The target was a DUF7296 domain-containing protein, with this sequence: MYFTFYQSNPGGFTIVNDSVCDVVIIETDTADQANKKAEEIGIYFDGCSTGNDCPCCGDRWDAQYSDDKGTEEPELYGVPVYEVKSGLFRSQAYIYHLDGTKEVVNFRDN

The starting binder was a nanobody, numbered sequentially rather than by an antibody scheme: EVQLVESGGGVVQPGGSLRLSCVASRIKRFLYMAAWYRQTPGNQRDWLATIMRRGFTIYADSVKGRFTVSRDNAKNTVYLQMNSLRPEDTALYYCRDLKHNYWGQGTLVTVSS

Predicted structure:
Amino acid sequence: MYFTFYQSNPGGFTIVNDSVCDVVIIETDTADQANKKAEEIGIYFDGCSTGNDCPCCGDRWDAQYSDDKGTEEPELYGVPVYEVKSGLFRSQAYIYHLDGTKEVVNFRDN
Amino acid sequence: EVQLVESGGGVVQPGGSLRLSCVASRIKRFLYMAAWYRQTPGNQRDWLATIMRRGFTIYADSVKGRFTVSRDNAKNTVYLQMNSLRPEDTALYYCRDLKHNYWGQGTLVTVSS
Repeated sequence: MYFTFYQSNPGGFTIVNDSVCDVVIIETDTADQANKKAEEIGIYFDGCSTGNDCPCCGDRWDAQYSDDKGTEEPELYGVPVYEVKSGLFRSQAYIYHLDGTKEVVNFRDN
Repeated sequence: EVQLVESGGGVVQPGGSLRLSCVASRIKRFLYMAAWYRQTPGNQRDWLATIMRRGFTIYADSVKGRFTVSRDNAKNTVYLQMNSLRPEDTALYYCRDLKHNYWGQGTLVTVSS
């Protein structure tokens, strides 16, 4: 199942590097496993409580609830990523597959 | 377990308007991100629009300018205002909680003269 982590922009910016970007999609069997994998790649939860995020801006990342089901295919804003037309969204997504591969999907195609 | 309830569907003439509602009931879960879809018999569900917690929206090209999504966070409710309805808008309309992947049961919209 695929679990999607959307990054908010506390402080007016988002973090983009080799491990995370605006949208990170993780394939695991359960929501709890997705949260564990997310932390291994550099996603952090409860940023306001831990001092990583300003309480007035809210948390940068939100964890999956343990009973979250995920999706059978990776999705961006409710659209399967492989069906997204060029120019519909203006962000990247990183997909971490169960087999350990990382896929980068760009929606700014030529 | 029913977590989302759509309402407001019905029969309307071409050029008419309808407002659909989607409320998260029976659980204490805020709709951070919600989407509207529609489905005709024998076809897959079509994505129409997505709305985020802070009210930012994204629309499919097929409905941009005619459909508007809005939200009332105090009521934990998302709306789809449909204007200038056409016969091809006839479908079962679904609401979805995108963070938790919950679907509503759907509400039927029929556009016919």

All structures and binding outcomes here were predicted by computation, and none was measured.

The first mutant was Thr50Arg/Arg54Phe, and its predicted affinity was far lower than that of its parent, the starting nanobody. Both positions lay in CDR2. Thr50 had rested against target Tyr77 and hydrogen-bonded to its backbone, while Arg54 had bonded to the backbone of target Cys57. The mutant could not be placed reliably on the target. A long, charged arginine may have fitted poorly where a small threonine had sat, but either mutation could have been responsible.

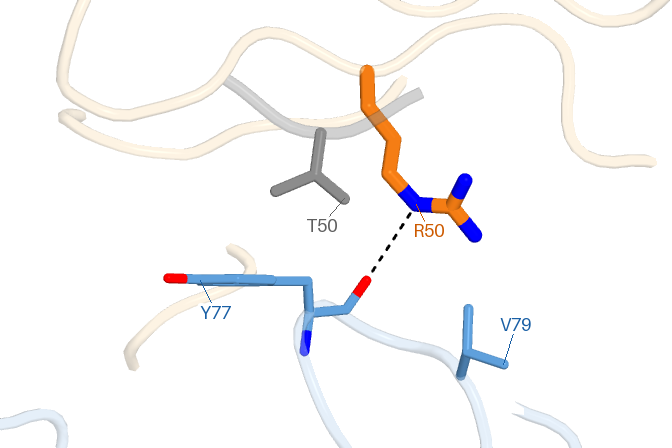
Thr50Arg is shown with target Tyr77 and Val79, with the old side chain in gray, the new one in orange and target residues in blue. Dashes in these pictures mark polar contacts in a single prediction; a bond that most other predictions lack is treated as absent in the text.

Ile58Asp/Arg96Trp seemed, in the predictions, to hurt binding severely. In the parent, Ile58 of CDR2 lay against target Tyr77 and Phe89, and Arg96 of CDR3 formed a salt bridge with target Glu75. No dependable binding geometry emerged for the mutant. It put a charge where aromatic rings had met a hydrophobic partner and also removed the charge from an ion pair, both plausible costs.

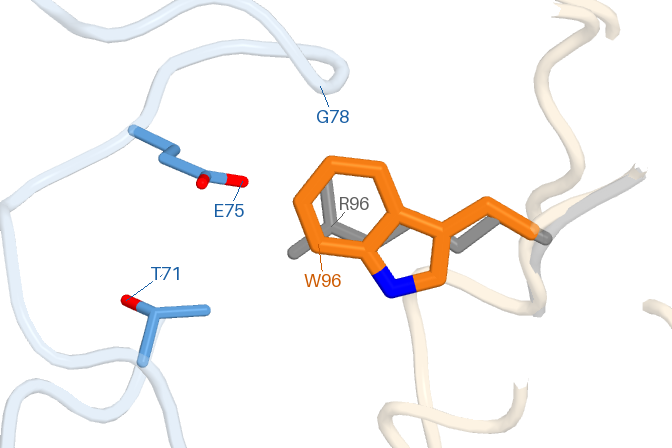
Arg96Trp is laid onto the parent's pose, beside target Thr71, Glu75 and Gly78.

With Arg29Lys/Arg96Lys on the binder, predicted binding was about level with the parent's. Lys96 preserved the salt bridge to target Glu75. In CDR1, Arg29 had leaned on target Tyr65 and paired with Asp67 and Asp68, whereas Lys29 paired with target Asp59 and Asp62. Binder Lys99 also lost its hydrogen bond to the backbone of target Ala63. Keeping the positive charges apparently sufficed on this acidic surface, but without a gain the parent stayed.

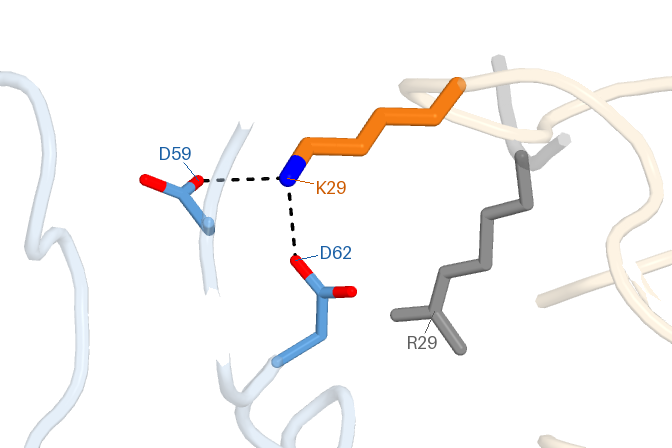
Arg29Lys is shown with target Asp59 and Asp62, with the parent laid onto the new pose.

Next to the parent, the Arg96Ser mutant was predicted to bind far worse. This time a single mutation was enough to leave the complex without a trustworthy arrangement. Serine, short and neutral, could not replace the salt bridge to target Glu75. Together with the tolerated lysine, that suggested a need for both reach and positive charge at position 96.

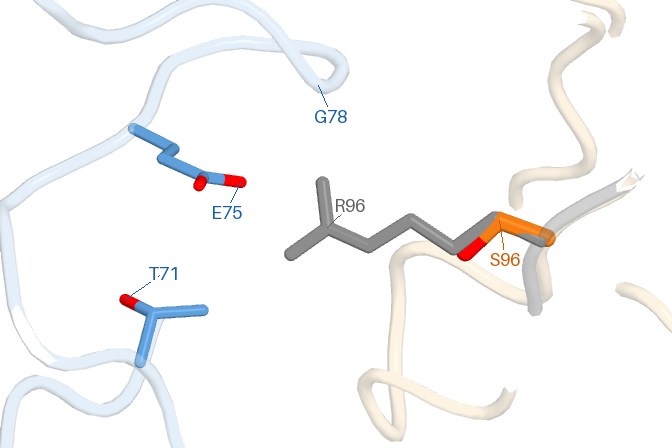
Arg96Ser is laid onto the parent's pose, near target Thr71, Glu75 and Gly78.

Relative to the parent, Thr50Arg/Tyr59Phe made the modelled interaction much weaker. Tyr59 in CDR2 had only grazed target Leu88, and phenylalanine merely removed its hydroxyl. The mutant's placement was too uncertain to show new contacts. Suspicion fell on Thr50Arg, now present in two poor mutants and likely to disturb the fit against target Tyr77, although it was never tested alone.

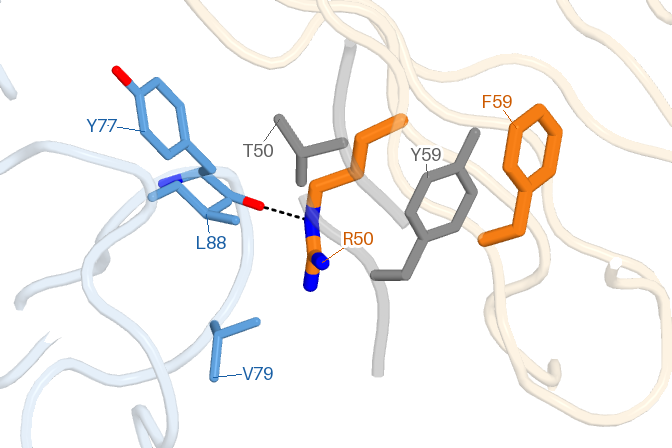
Thr50Arg and Tyr59Phe are shown with target Tyr77, Val79 and Leu88.

Computed affinity following Tyr59Phe/Arg96Leu fell far below the parent's. The nanobody sat differently on the target, with Leu96 against target Tyr77 and Phe59 making no lasting contact. The salt bridge to target Glu75 was gone, and the new hydrophobic contact seemed a poor substitute.

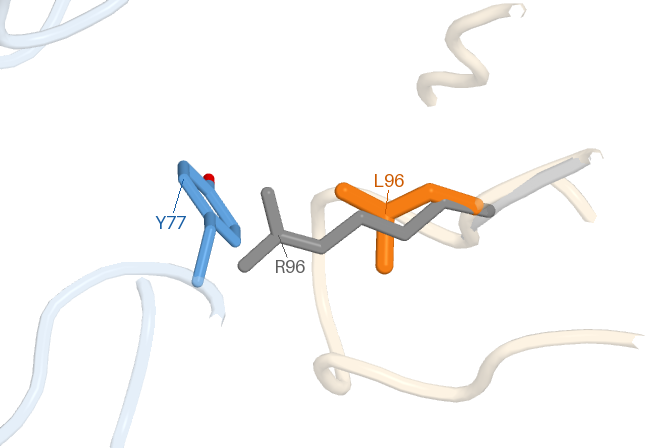
Arg96Leu is shown with target Tyr77, with the parent laid onto the new pose.

The Arg96Thr/Lys99Tyr mutant's expected affinity was much lower than the parent's. CDR3 lost two positive charges: the arginine that paired with target Glu75 and the lysine that bonded to the backbone of target Ala63. No convincing complex was found. Losing Arg96 could have explained this by itself, so the effect of Tyr99 remained unknown.

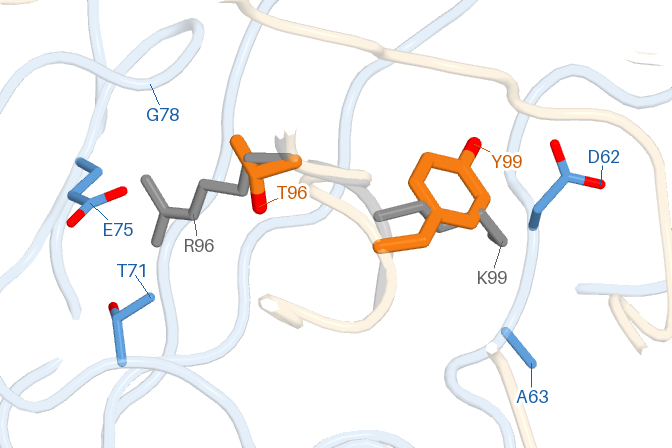
Arg96Thr and Lys99Tyr are laid onto the parent's pose, with target Asp62, Ala63, Thr71, Glu75 and Gly78.

Tyr32Glu appeared to help predicted binding. Tyr32 in CDR1 had made no persistent contact, and Glu32 only brushed target Tyr65, so the direct contacts did not explain the gain. Elsewhere, binder Phe56 settled against target Tyr77 and Phe89, and binder Ile58 reached target Leu88. In CDR3, Lys99 lost its bond to target Ala63 and His100 its packing against target Tyr65. A better seating of CDR2 on the hydrophobic residues may have outweighed those losses. This mutant became the parent.

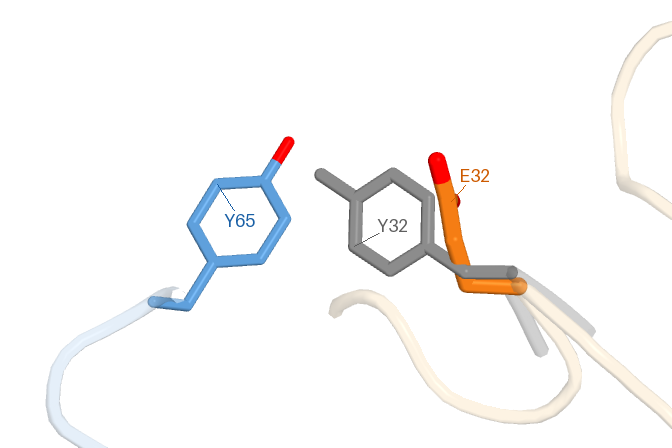
Tyr32Glu is shown with target Tyr65, with the previous binder laid onto the new pose.

Arg29Gln/Leu98Ile on the binder left computed binding about flat against the new parent. Arg29 had lain against target Tyr65 and formed a salt bridge with Asp67, which neutral Gln29 only skimmed. In CDR3, Leu98 had touched target Tyr77 and Gly78, while the differently branched Ile98 kept only Gly78. These lost contacts apparently mattered little, and neither mutation was kept.

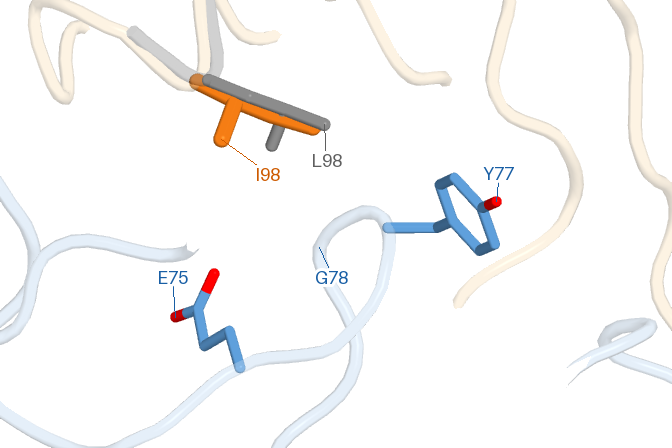
Leu98Ile is shown with target Glu75, Tyr77 and Gly78.

Beside the parent, Ile58Val/Lys99Arg was predicted to bind about equally well. The smaller Val58 held on to target Tyr77 and Phe89 but not Leu88. Like the lysine, Arg99 lay against target Asp68, formed a salt bridge with it and bonded backbone to backbone with target Lys69. It traded a hydrogen bond to target Gln64 for packing against Tyr65, to which binder Arg53 now hydrogen-bonded. These conservative changes seemed to balance, and the parent was retained.

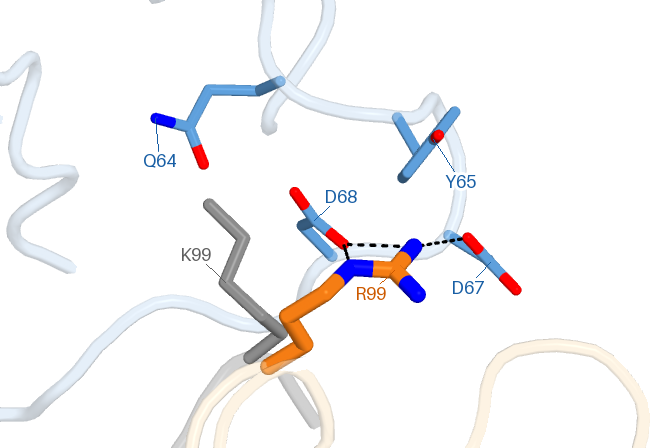
Lys99Arg is shown with target Gln64, Tyr65, Asp67 and Asp68.

Relative to the parent, Met33Gln/Ile58Val made the predicted interaction stronger. Met33 in CDR1 had rested against target Tyr6 and Tyr77, whereas polar Gln33 had no stable partner on the target. Val58 here covered target Tyr77, Leu88 and Phe89, just as isoleucine had. Meanwhile, binder Met52 gained contact with target Tyr6, and binder Arg53 formed a salt bridge with target Asp62. Replacing Met33 may have let CDR2 fit more closely, but neither mutation was isolated. Both went into the new parent.

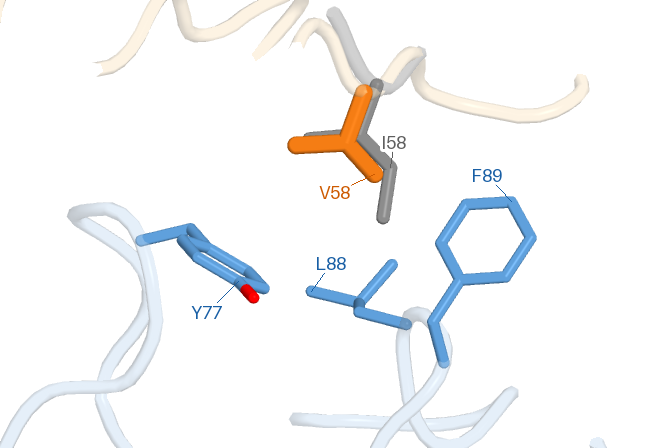
Ile58Val is shown with target Tyr77, Leu88 and Phe89.

Modelled affinity following Leu31Ile stayed near the parent's. Neither isomer at this CDR1 position engaged the target consistently. Contacts did appear elsewhere: binder Arg29 paired with target Asp68, while binder Glu32 lay against target Tyr65 and binder Arg53 hydrogen-bonded to it. They brought no evident benefit, and the mutation was dropped.

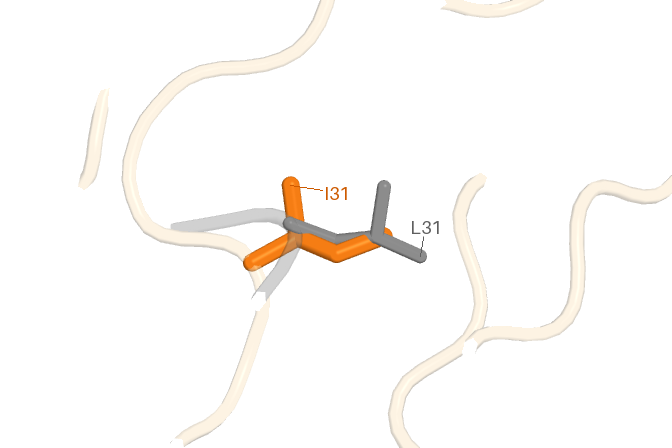
Leu31Ile is shown with no target residue close enough to be drawn.

The Arg29Asn mutant's predicted affinity was much the same as the parent's. The short, neutral asparagine gave up the salt bridge to target Asp67 and kept only a glancing contact with target Tyr65. Binder Glu32 now pressed against that tyrosine and hydrogen-bonded to it, perhaps compensating. As with glutamine, the charge at position 29 looked dispensable, though the parent kept its arginine.

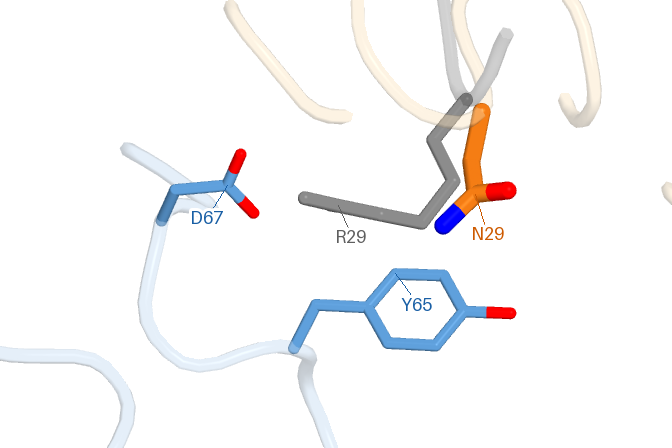
Arg29Asn is shown with target Tyr65 and Asp67.

Phe56Met seemed to matter little for computed binding. The CDR2 phenylalanine had spanned target Tyr77 and Phe89, whereas methionine met only Tyr77, and binder Arg53 gained a hydrogen bond to target Tyr65. A flexible hydrophobic side chain apparently served about as well as the ring, and the parent went unchanged.

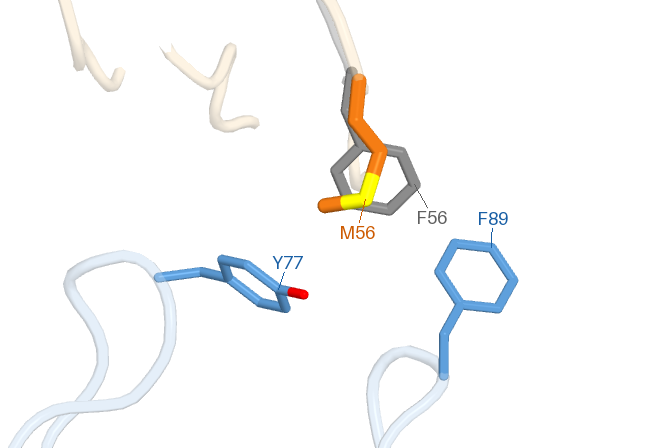
Phe56Met is shown with target Tyr77 and Phe89.

With Phe30Pro/His100Arg on the binder, predicted binding rose above the parent's. Position 30 in CDR1 made no sustained contact before or after. In CDR3, His100 had hydrogen-bonded to target Asp67, while Arg100 only brushed target Asp67 and Lys69. The new bonds lay elsewhere: a salt bridge from binder Arg29 to target Asp68, and a hydrogen bond from binder Asn101 to the backbone of target Gly70. Proline may have stiffened its loop, or arginine may have suited the acidic surroundings, but their effects could not be separated. Both were carried forward.

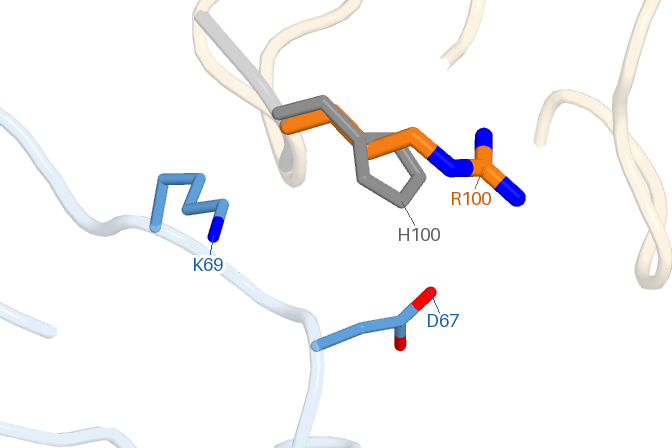
His100Arg is shown with target Asp67 and Lys69.

Next to that parent, the Arg54Pro mutant was expected to bind about as well. Arg54 had by then formed a salt bridge with target Asp62, and proline made no regular contact. Binder Arg53 also lost its packing and salt bridge with Asp62, and framework Trp47 lost its hydrogen bond to the backbone of target Tyr77. The contacts did not explain why these losses cost so little. The mutation was not adopted.

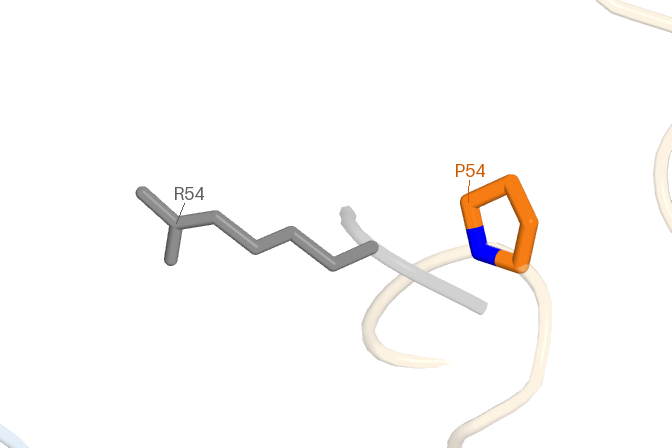
Arg54Pro is shown with the parent laid onto the new pose and no target residue near enough to be drawn.

The best design overall carried Phe30Pro/Tyr32Glu/Met33Gln/Ile58Val/His100Arg. Its interface was modelled with confidence, and it was predicted to bind far better than the starting nanobody.

Its sequence was: EVQLVESGGGVVQPGGSLRLSCVASRIKRPLEQAAWYRQTPGNQRDWLATIMRRGFTVYADSVKGRFTVSRDNAKNTVYLQMNSLRPEDTALYYCRDLKRNYWGQGTLVTVSS

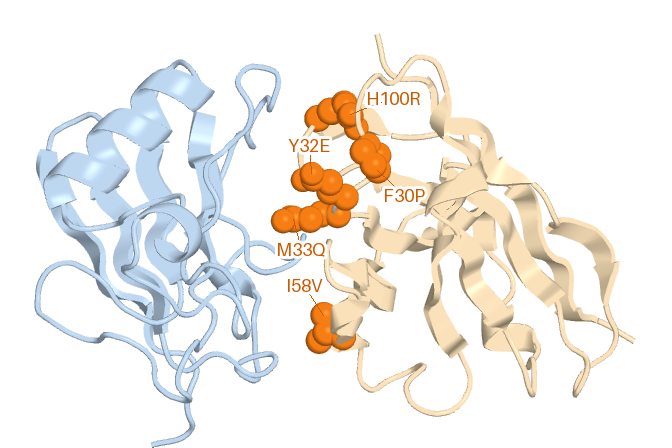
The whole final complex is shown with the target in pale blue, the binder in pale orange and the side chains that differ from the start as orange spheres.

So what did this target want from a binder? Most clearly, the predictions favored a long, positive side chain at binder position 96, arginine or lysine, opposite target Glu75. They also favored hydrophobic cover for target Tyr77, Leu88 and Phe89, with valine or isoleucine at binder position 58 and phenylalanine or methionine at 56. Small, polar Thr50 met both the side and the backbone of target Tyr77. Binder Tyr37, Trp47 and Met52 completed that region but were never varied, and leucine or isoleucine served at position 98 against target Gly78.

Along the target's acidic loop, the predictions accepted lysine or arginine at binder position 99 opposite target Asp68, while the salt bridges from binder positions 29 and 54 could each be spared. Glutamate was favored over tyrosine at binder position 32, and Gln33 with Val58 and Pro30 with Arg100 were favored as pairs, perhaps through their effects on other contacts.

Above all, the predictions argued against an uncharged residue at binder position 96, whether small, polar or hydrophobic. Arginine at 50 also looked best avoided, although it only appeared in double mutants. Aspartate at 58 was suspect on chemical grounds alone, since the accompanying loss of Arg96 could have explained that result.